The target was the anti-sigma factor antagonist from Planctomycetota.

Target sequence: MGPGASTALVEAVGDIDMQRSADFQRGLMEVLDRRPRQIVVDLSGVAYMDSSGVASLVKLLARVRREKIGLRLAGLTSRVRSVFEITRLDSVFDIFGSAQEALQP

Starting nanobody, numbered sequentially along the chain: EVQLQASGGGFVQPGGSLRLSCAASGYTQSDDSVGWFRQAPGKEREFVSAISGMRFVFTYYADSVKGRFTISRDNSKNTVYLQMNSLRAEDTATYYCAPDKDDDQEADDEQGDYWGQGTQVTVSS

This is the structural model for those sequences.
């Protein structure tokens, strides 16, 4: 199936830890079921993310690559950005300063 | 059972803005998904935008409107809004709000009353 004609914007607020990561991952999978052309994940409201939150994003990345869906991350806070830098995920994802920048073509 | 009522349409010049409202009455569930759809005369109804989720907010935009339209929700008023900016002539249509599923379920014409009255948006100079 080809990519859809829509863009999904995911707005997360609060920490993404073990208590919330299952809901986060479920929501991301539901976004994929709509087969968008592009997904933008706005993380500007996320102060902390542990390994379970990171794993959800890595799983998403694998799916979008397989299905040729665009994926952009936006608005990483300083603490979340540090986690991405330590794990070298900042070089794997397309990261933008804001969701507004990430929603542009 | 949720009842959704669209309002806020009107006449506007190209480049102008309008905000549509979709007011819900009745019992709402924690993960209710609300979508905006539009239909111009002689054309099929098409998807415009949707909002879902509770703890994590998920919004969806047809490519024809992304960057120009913003969907939002005010849970204290049980109302979903569609802020439409940079309006163009091709945005002219009757706009409807309805529950939106995240799979491809529904032949819409099997539920004629499902859509209710739309709200007319006319973009013309």
């Amino acid at each position: 199936m080809g990519p859809g004609a829509s863009t999904a914007l995911v707005e997360a607020v609060g920490d993404i830890d073990m208590q919330r990561s299952a809901d986060f991952q479920r929501g991301l999978m539901e976004v994929l079921d709509r087969r968008p052309r592009q997904i933008v994940v706005d993380l500007s409201g996320v102060a902390y993310m542990d390994s379970s939150g990171v794993a959800s994003l890595v799983k998403l990345l694998a799916r979008v690559r397989r299905e040729k869906i665009g994926l952009r991350l936006a608005g990483l806070t300083s603490r979340v950005r540090s986690v991405f830098e330590i794990t070298r995920l900042d070089s794997v994802f397309d990261i933008f300063g804001s969701a507004q920048e990430a929603l542009q073509p | 059972e949720v009842q959704l009522q669209a309002s806020g349409g009107g006449f506007v010049q190209p480049g102008g803005s309008l905000r549509l409202s979709c007011a819900a009455s009745g019992y709402t569930q924690s993960d209710d998904s609300v979508g905006w759809f539009r239909q111009a005369p002689g054309k099929e109804r098409e998807f415009v935008s949707a909002i879902s989720g509770m703890r994590f907010v998920f919004t969806y935009y047809a490519d024809s409107v992304k960057g120009r339209f913003t969907i939002s929700r005010d849970n204290s008023k049980n109302t979903v809004y569609l802020q439409m900016n940079s309006l163009r002539a091709e945005d002219t249509a009757t706009y409807y709000c309805a529950p939106d599923k995240d799979d491809d379920q529904e032949a819409d014409d099997e539920q004629g009353d499902y859509w209710g009255q739309g709200t007319q948006v006319t973009v013309s100079s």

All structures and binding outcomes here were predicted from models of the complex, not measured.

Step 1, F58W+D100N, was predicted to be severely damaging. Phe58 in CDR2 had lain against the target's strand residue Val10 and helix residues Gly27 and Val31, while Asp100 in CDR3 had formed a salt bridge with target Arg34. The variant could not be placed reliably on the target. A bulkier ring, a lost charge or both may have been responsible. The starting design remained the incumbent, the best design so far.

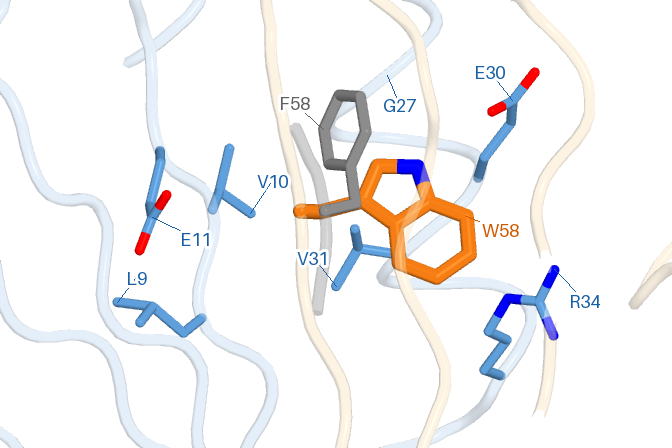
F58W near target Val10, Gly27 and Val31, with the old side chain gray, the new one orange and target residues blue. Throughout, dashed lines are the polar contacts of just the one model drawn; the description keeps to bonds found in a majority of the models.

Step 2, V57N+F58Y, left predicted affinity about level. Asn57 kept the backbone hydrogen bond to target Glu11, which needs no particular side chain, and Tyr58 covered the same residues as phenylalanine. Framework Tyr61 gained contact with target Leu9. The incumbent stayed.

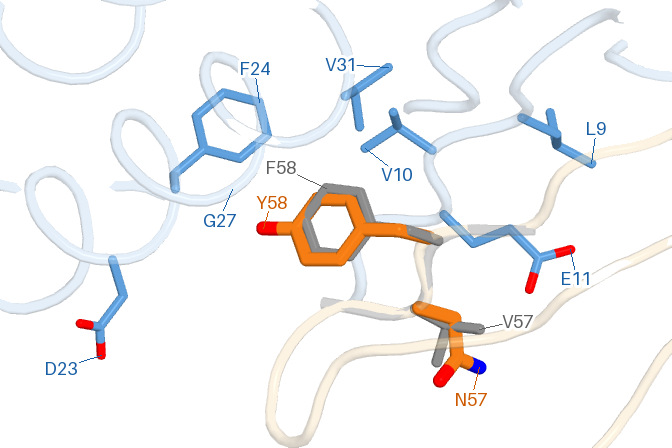
V57N+F58Y with target Val10, Glu11, Gly27 and Val31.

In step 3, D108S was predicted to be tolerated, without gain, and was not kept. Neither side chain at this CDR3 position made lasting contact with the target.

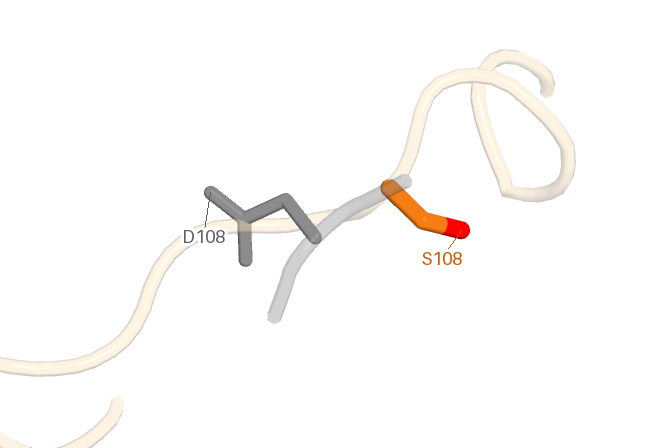
D108S, with no target residue close enough to draw.

With F56V+T59V in step 4, predicted binding was weaker. In CDR2, Phe56 had reached target Ala12, Ile16, Arg20, Asp23 and Phe24, whereas valine reached only Phe24. Val59 kept the backbone pairing with target Leu9 and traded threonine's side-chain hydrogen bond for packing. Framework Tyr60 and Asp63 also lost contacts. The reduced reach at 56 was a plausible cause, though not isolated, and both substitutions were dropped.

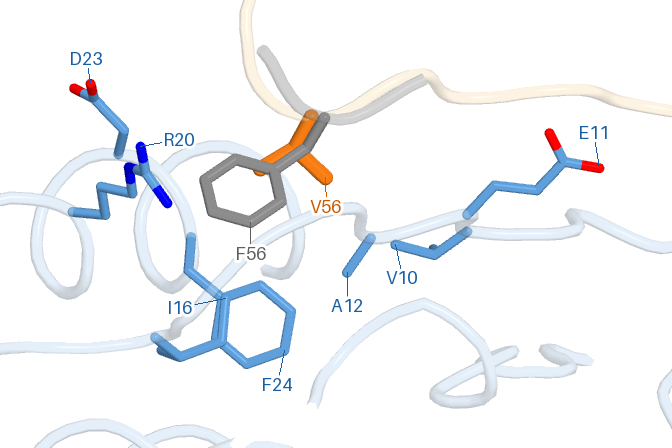
F56V with target Ala12, Ile16, Arg20, Asp23 and Phe24.

Step 5, D100E, made no appreciable difference to predicted affinity. The longer acid still formed the salt bridge with target Arg34, whose flexible side chain could presumably meet either length. Asp100 was retained.

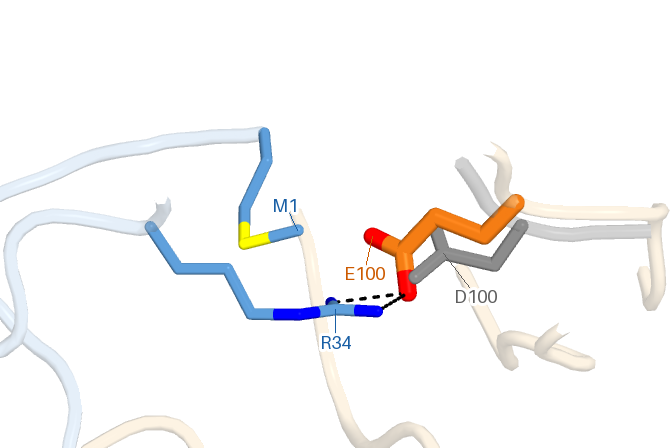
D100E with target Met1 and Arg34.

Step 6, F56W+F58H, was predicted to be advantageous. Trp56 kept phenylalanine's contacts and added a hydrogen bond to target Asp23, something an indole NH can offer and a phenyl ring cannot. The smaller His58 stayed against target Val10 and Val31 but no longer met Gly27. Either substitution could have supplied the gain, and the pair became the incumbent.

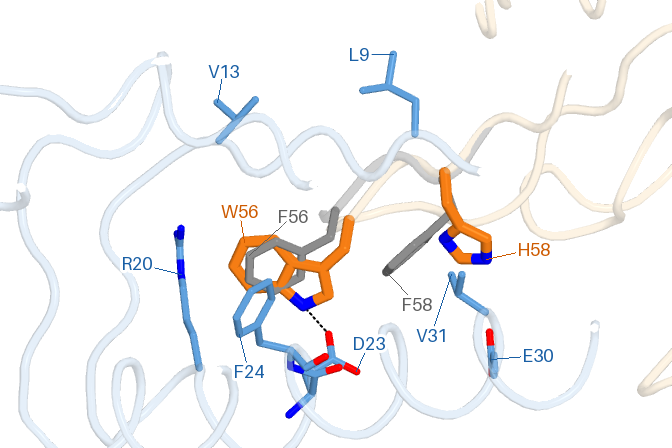
F56W+F58H with target Arg20, Asp23, Phe24 and Val31.

Predicted affinity decreased in step 7 with A50S+R55D. Arg55 in CDR2 had formed a salt bridge with target Asp23, despite lying near the positive target Arg20. Aspartate replaced that attraction with a like-charge approach to Asp23. Ser50, also in CDR2, only grazed target Arg34, as alanine had. Repulsion was a reasonable explanation, but the serine may have contributed. Neither was adopted.

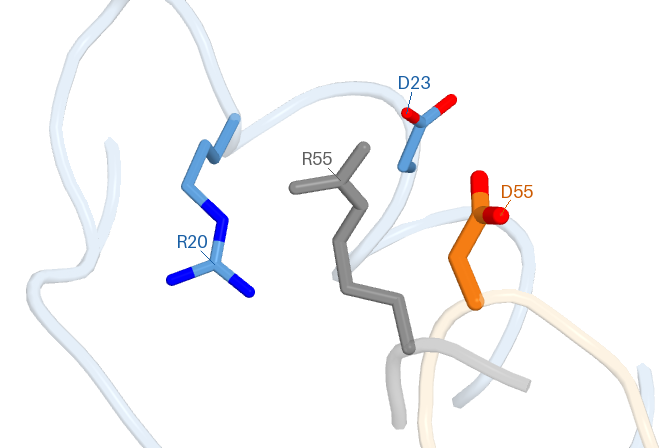
R55D with target Arg20 and Asp23.

E106R, in step 8, was predicted to be neutral. Glu106 in CDR3 had no consistent partner, and arginine reached target Met1. A contact with the probably mobile chain end seemed worth little, and the incumbent stood.

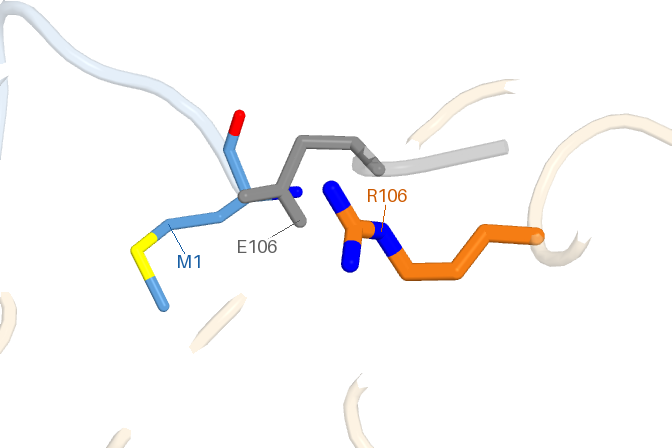
E106R near target Met1, with the old binder laid onto the new pose.

Step 9, A50D+D104N, gave weaker predicted binding and was discarded. Asp50 gained a salt bridge with target Arg34, and Asn104 in CDR3 brushed target Pro3 and Arg34 where aspartate had made no stable contact. These additions did not explain the loss. Position 50 may have had little room for more than a methyl group.

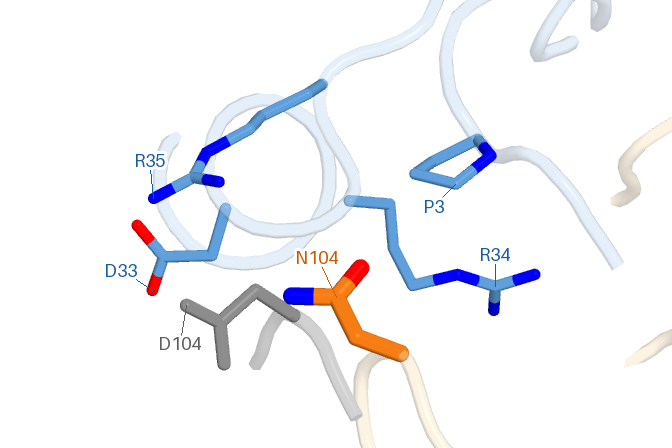
D104N with target Pro3, Asp33, Arg34 and Arg35.

V57T+D100G was predicted to be damaging in step 10. Thr57 preserved the backbone bond to target Glu11, but Gly100 gave up the salt bridge with target Arg34. That loss, or a looser CDR3 with glycine, could have accounted for the result. The incumbent was unchanged.

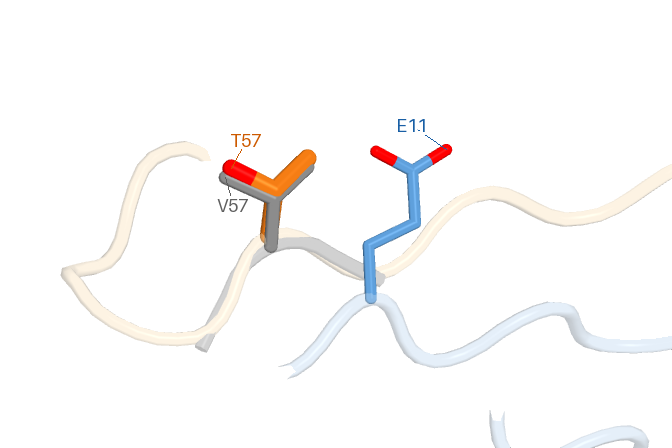
V57T beside target Glu11.

In step 11, A50V alone decreased predicted affinity. Valine, like alanine, only skimmed target Arg34, so the contacts offered no explanation. Polar, acidic and now hydrophobic replacements had all appeared in poorer designs, suggesting a need for a very small side chain. Ala50 stayed.

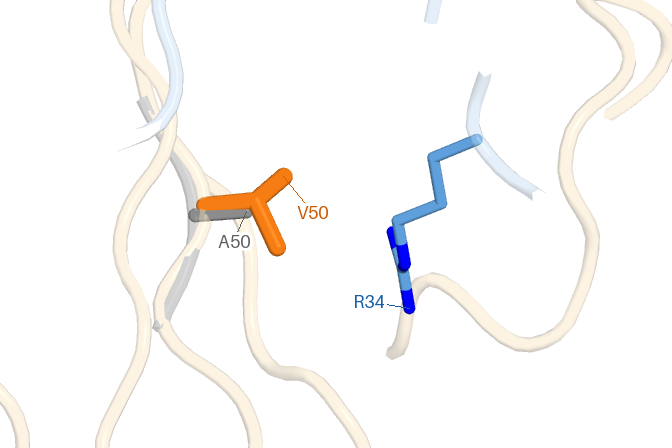
A50V near target Arg34.

Predicted binding was stronger with H58V in step 12. Valine met the same target residues as histidine, Val10 and Val31, and a compact nonpolar group plausibly suited these two valines better than a polar ring. The gain came even though Thr59 lost its side-chain hydrogen bond to target Leu9, and framework Phe47 and Tyr60 lost contact with target Met1 and Val31, respectively. This design, carrying Trp56 and Val58, became the incumbent.

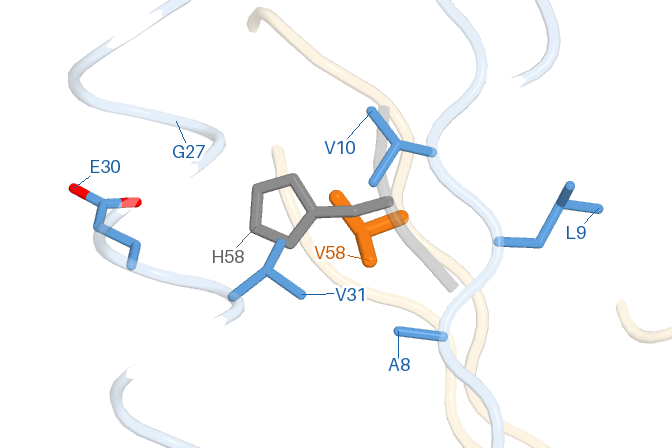
H58V with target Val10, Gly27 and Val31.

Step 13, A107L+D108S, was predicted to be tolerated, with no benefit. Both CDR3 positions lacked a regular target partner before and after, although framework Lys66 gained packing against target Thr7. The pair was not carried forward.

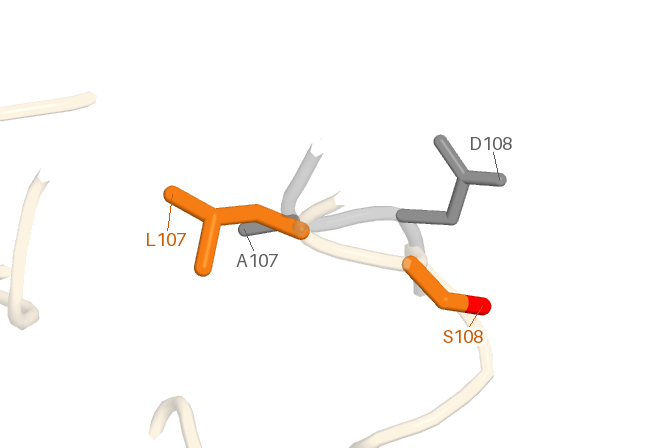
A107L+D108S, with no target residue near enough to show.

T59I+E106P left predicted affinity essentially unchanged in step 14. Ile59 kept the backbone bond to target Leu9 and added hydrophobic contact with it, while Pro106, like glutamate, found no steady partner. Val57 and Asp63 gained contacts along and just before the target strand, but Trp56 lost its packing against target Asp23. These shifts may have cancelled, and the incumbent held.

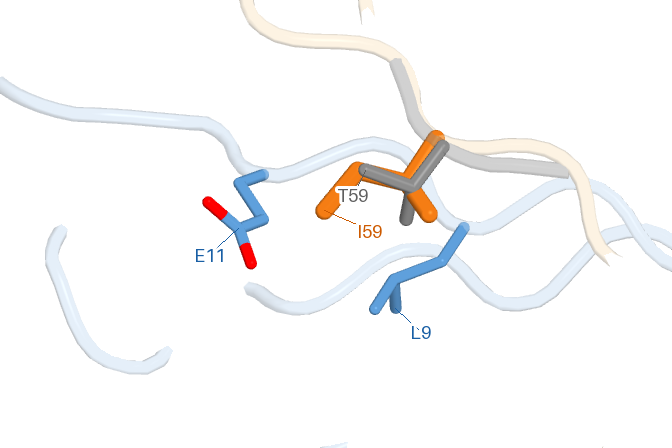
T59I with target Leu9 and Glu11.

Step 15 applied D108S to the current incumbent, and predicted binding was again no different. The position still had no persistent contact with the target, and Asp108 remained.

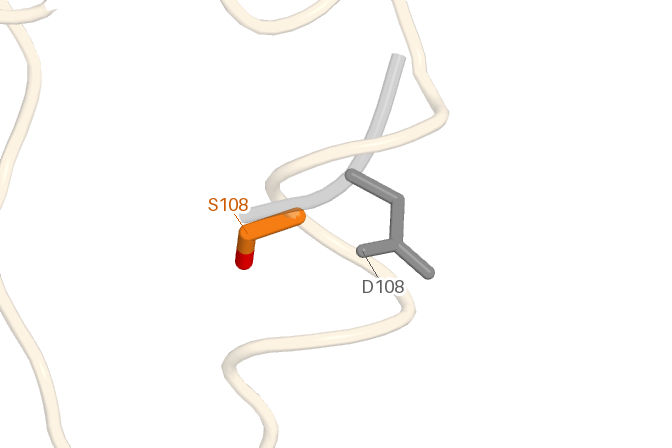
D108S, with no target residue within drawing range.

In step 16, D102L was predicted to be tolerated but no better. Asp102 in CDR3 had made only glancing contact with target Arg34, whereas leucine rested against it. This extra packing apparently added little, and the substitution was not kept.

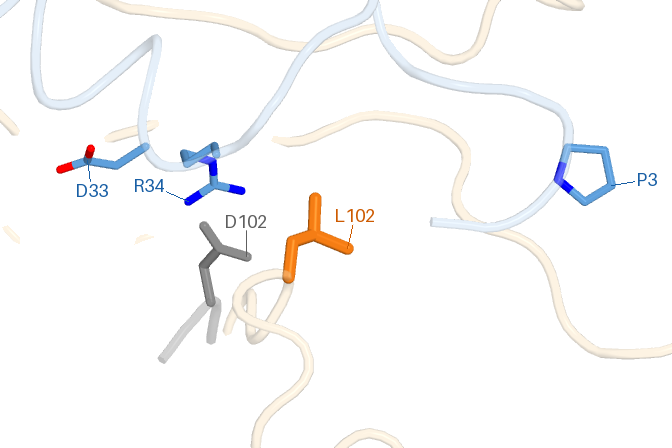
D102L with target Pro3, Asp33 and Arg34.

Predicted affinity held steady with V57I+T59I in step 17. The isoleucines preserved the backbone bonds to target Glu11 and Leu9 and added side-chain contact with each, as suits β-branched residues in a paired strand. Asp63 gained contacts with target Ala5, Ser6 and Thr7, while Arg55 lost its salt bridge with target Asp23. With no net gain, the incumbent stayed.

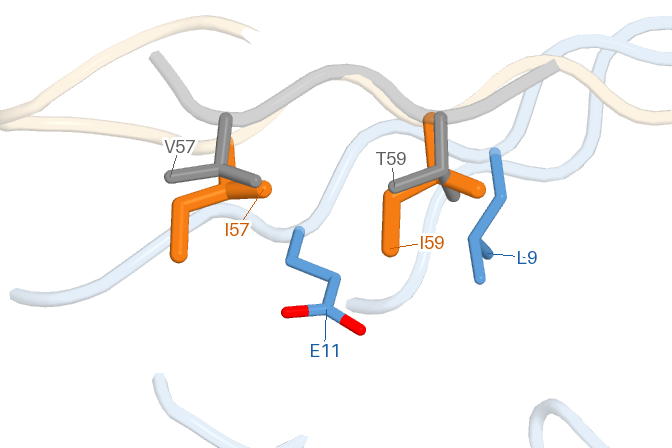
V57I+T59I with target Leu9 and Glu11.

Step 18, D100G+D102P, weakened predicted binding and was set aside. Gly100 again lost the salt bridge with target Arg34. New backbone hydrogen bonds, from Pro102 to that arginine and from Asp63 to target Ala5, evidently did not compensate. Both designs with Gly100 had fared worse, though each carried a second substitution.

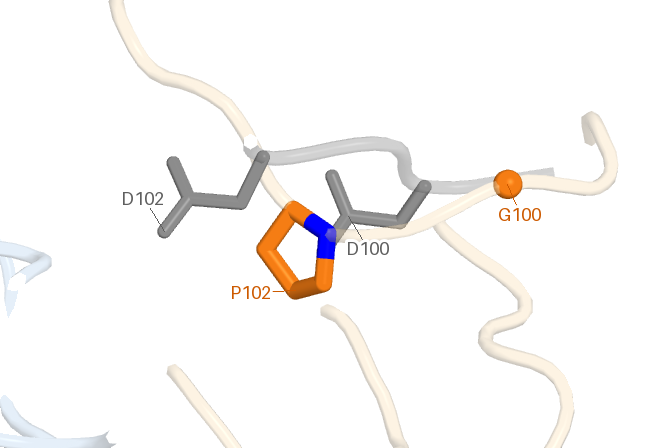
D100G+D102P, with the old binder laid onto the new pose and no target residue close enough to draw.

W56E+D100Q, in step 19, was predicted to be neutral overall. Trp56 had by then been lying against target Asp23, Phe24 and Gly27. Glutamate instead touched target Ala12, hydrogen-bonded to the Val13 backbone and formed a salt bridge with Arg20. Gln100 lost the salt bridge with target Arg34, and Arg55 lost its own with target Asp23, while Asp63 gained a backbone bond to target Ala5. The new polar contacts may have offset the losses, so neither the ring at 56 nor the acid at 100 appeared indispensable. The incumbent was retained.

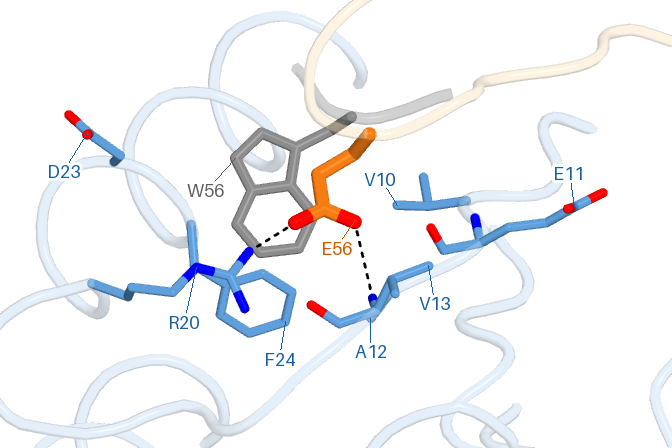
W56E with target Ala12, Val13, Arg20, Asp23 and Phe24.

The best design was therefore the one from step 12, differing from the start by F56W+F58V. Its predicted binding was far stronger than the starting nanobody's, and its interface was modelled with confidence.

Final sequence: EVQLQASGGGFVQPGGSLRLSCAASGYTQSDDSVGWFRQAPGKEREFVSAISGMRWVVTYYADSVKGRFTISRDNSKNTVYLQMNSLRAEDTATYYCAPDKDDDQEADDEQGDYWGQGTQVTVSS

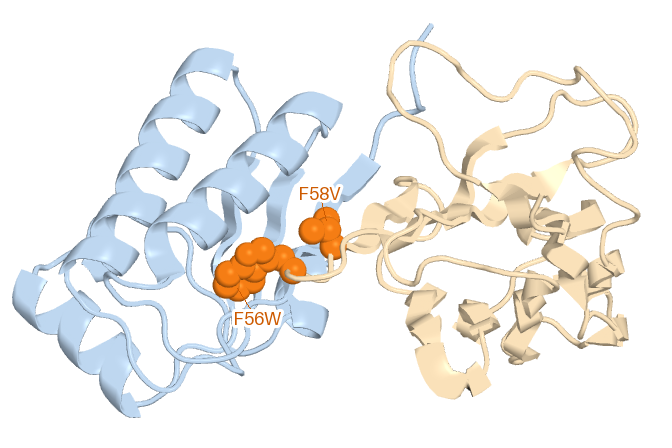
The whole final complex, with the target pale blue, the binder pale orange and the side chains that differ from the start as orange spheres.

The predictions favored a binder that paired with the target's strand, using the backbones of Val57, Thr59 and Tyr61 against target Glu11, Leu9 and Thr7. Side chains at 57 and 59 could vary, but extra packing there brought no gain. Between strand and helix, the models favored compact, nonpolar Val58 against target Val10 and Val31. Position 56 did well with tryptophan over target Asp23, Phe24 and Gly27, and glutamate reaching target Arg20 was a possible alternative.

Around this core, the favored design matched charges: Arg55 with target Asp23, Asp63 with target Arg37, and an acid at 100 with target Arg34. From the framework, Tyr60 rested on target Ala8 and Arg34, Lys66 hydrogen-bonded to target Thr7 and Gln38, and the Gly67 backbone bonded to target Gln100.

The predictions argued against replacing Ala50. Less certainly, because they were only tried in pairs, they disfavored aspartate at 55, valine at 56, glycine at 100, and above all Trp58 combined with Asn100. Substitutions at CDR3 positions 106 to 108, which lay largely clear of the target, offered no predicted benefit.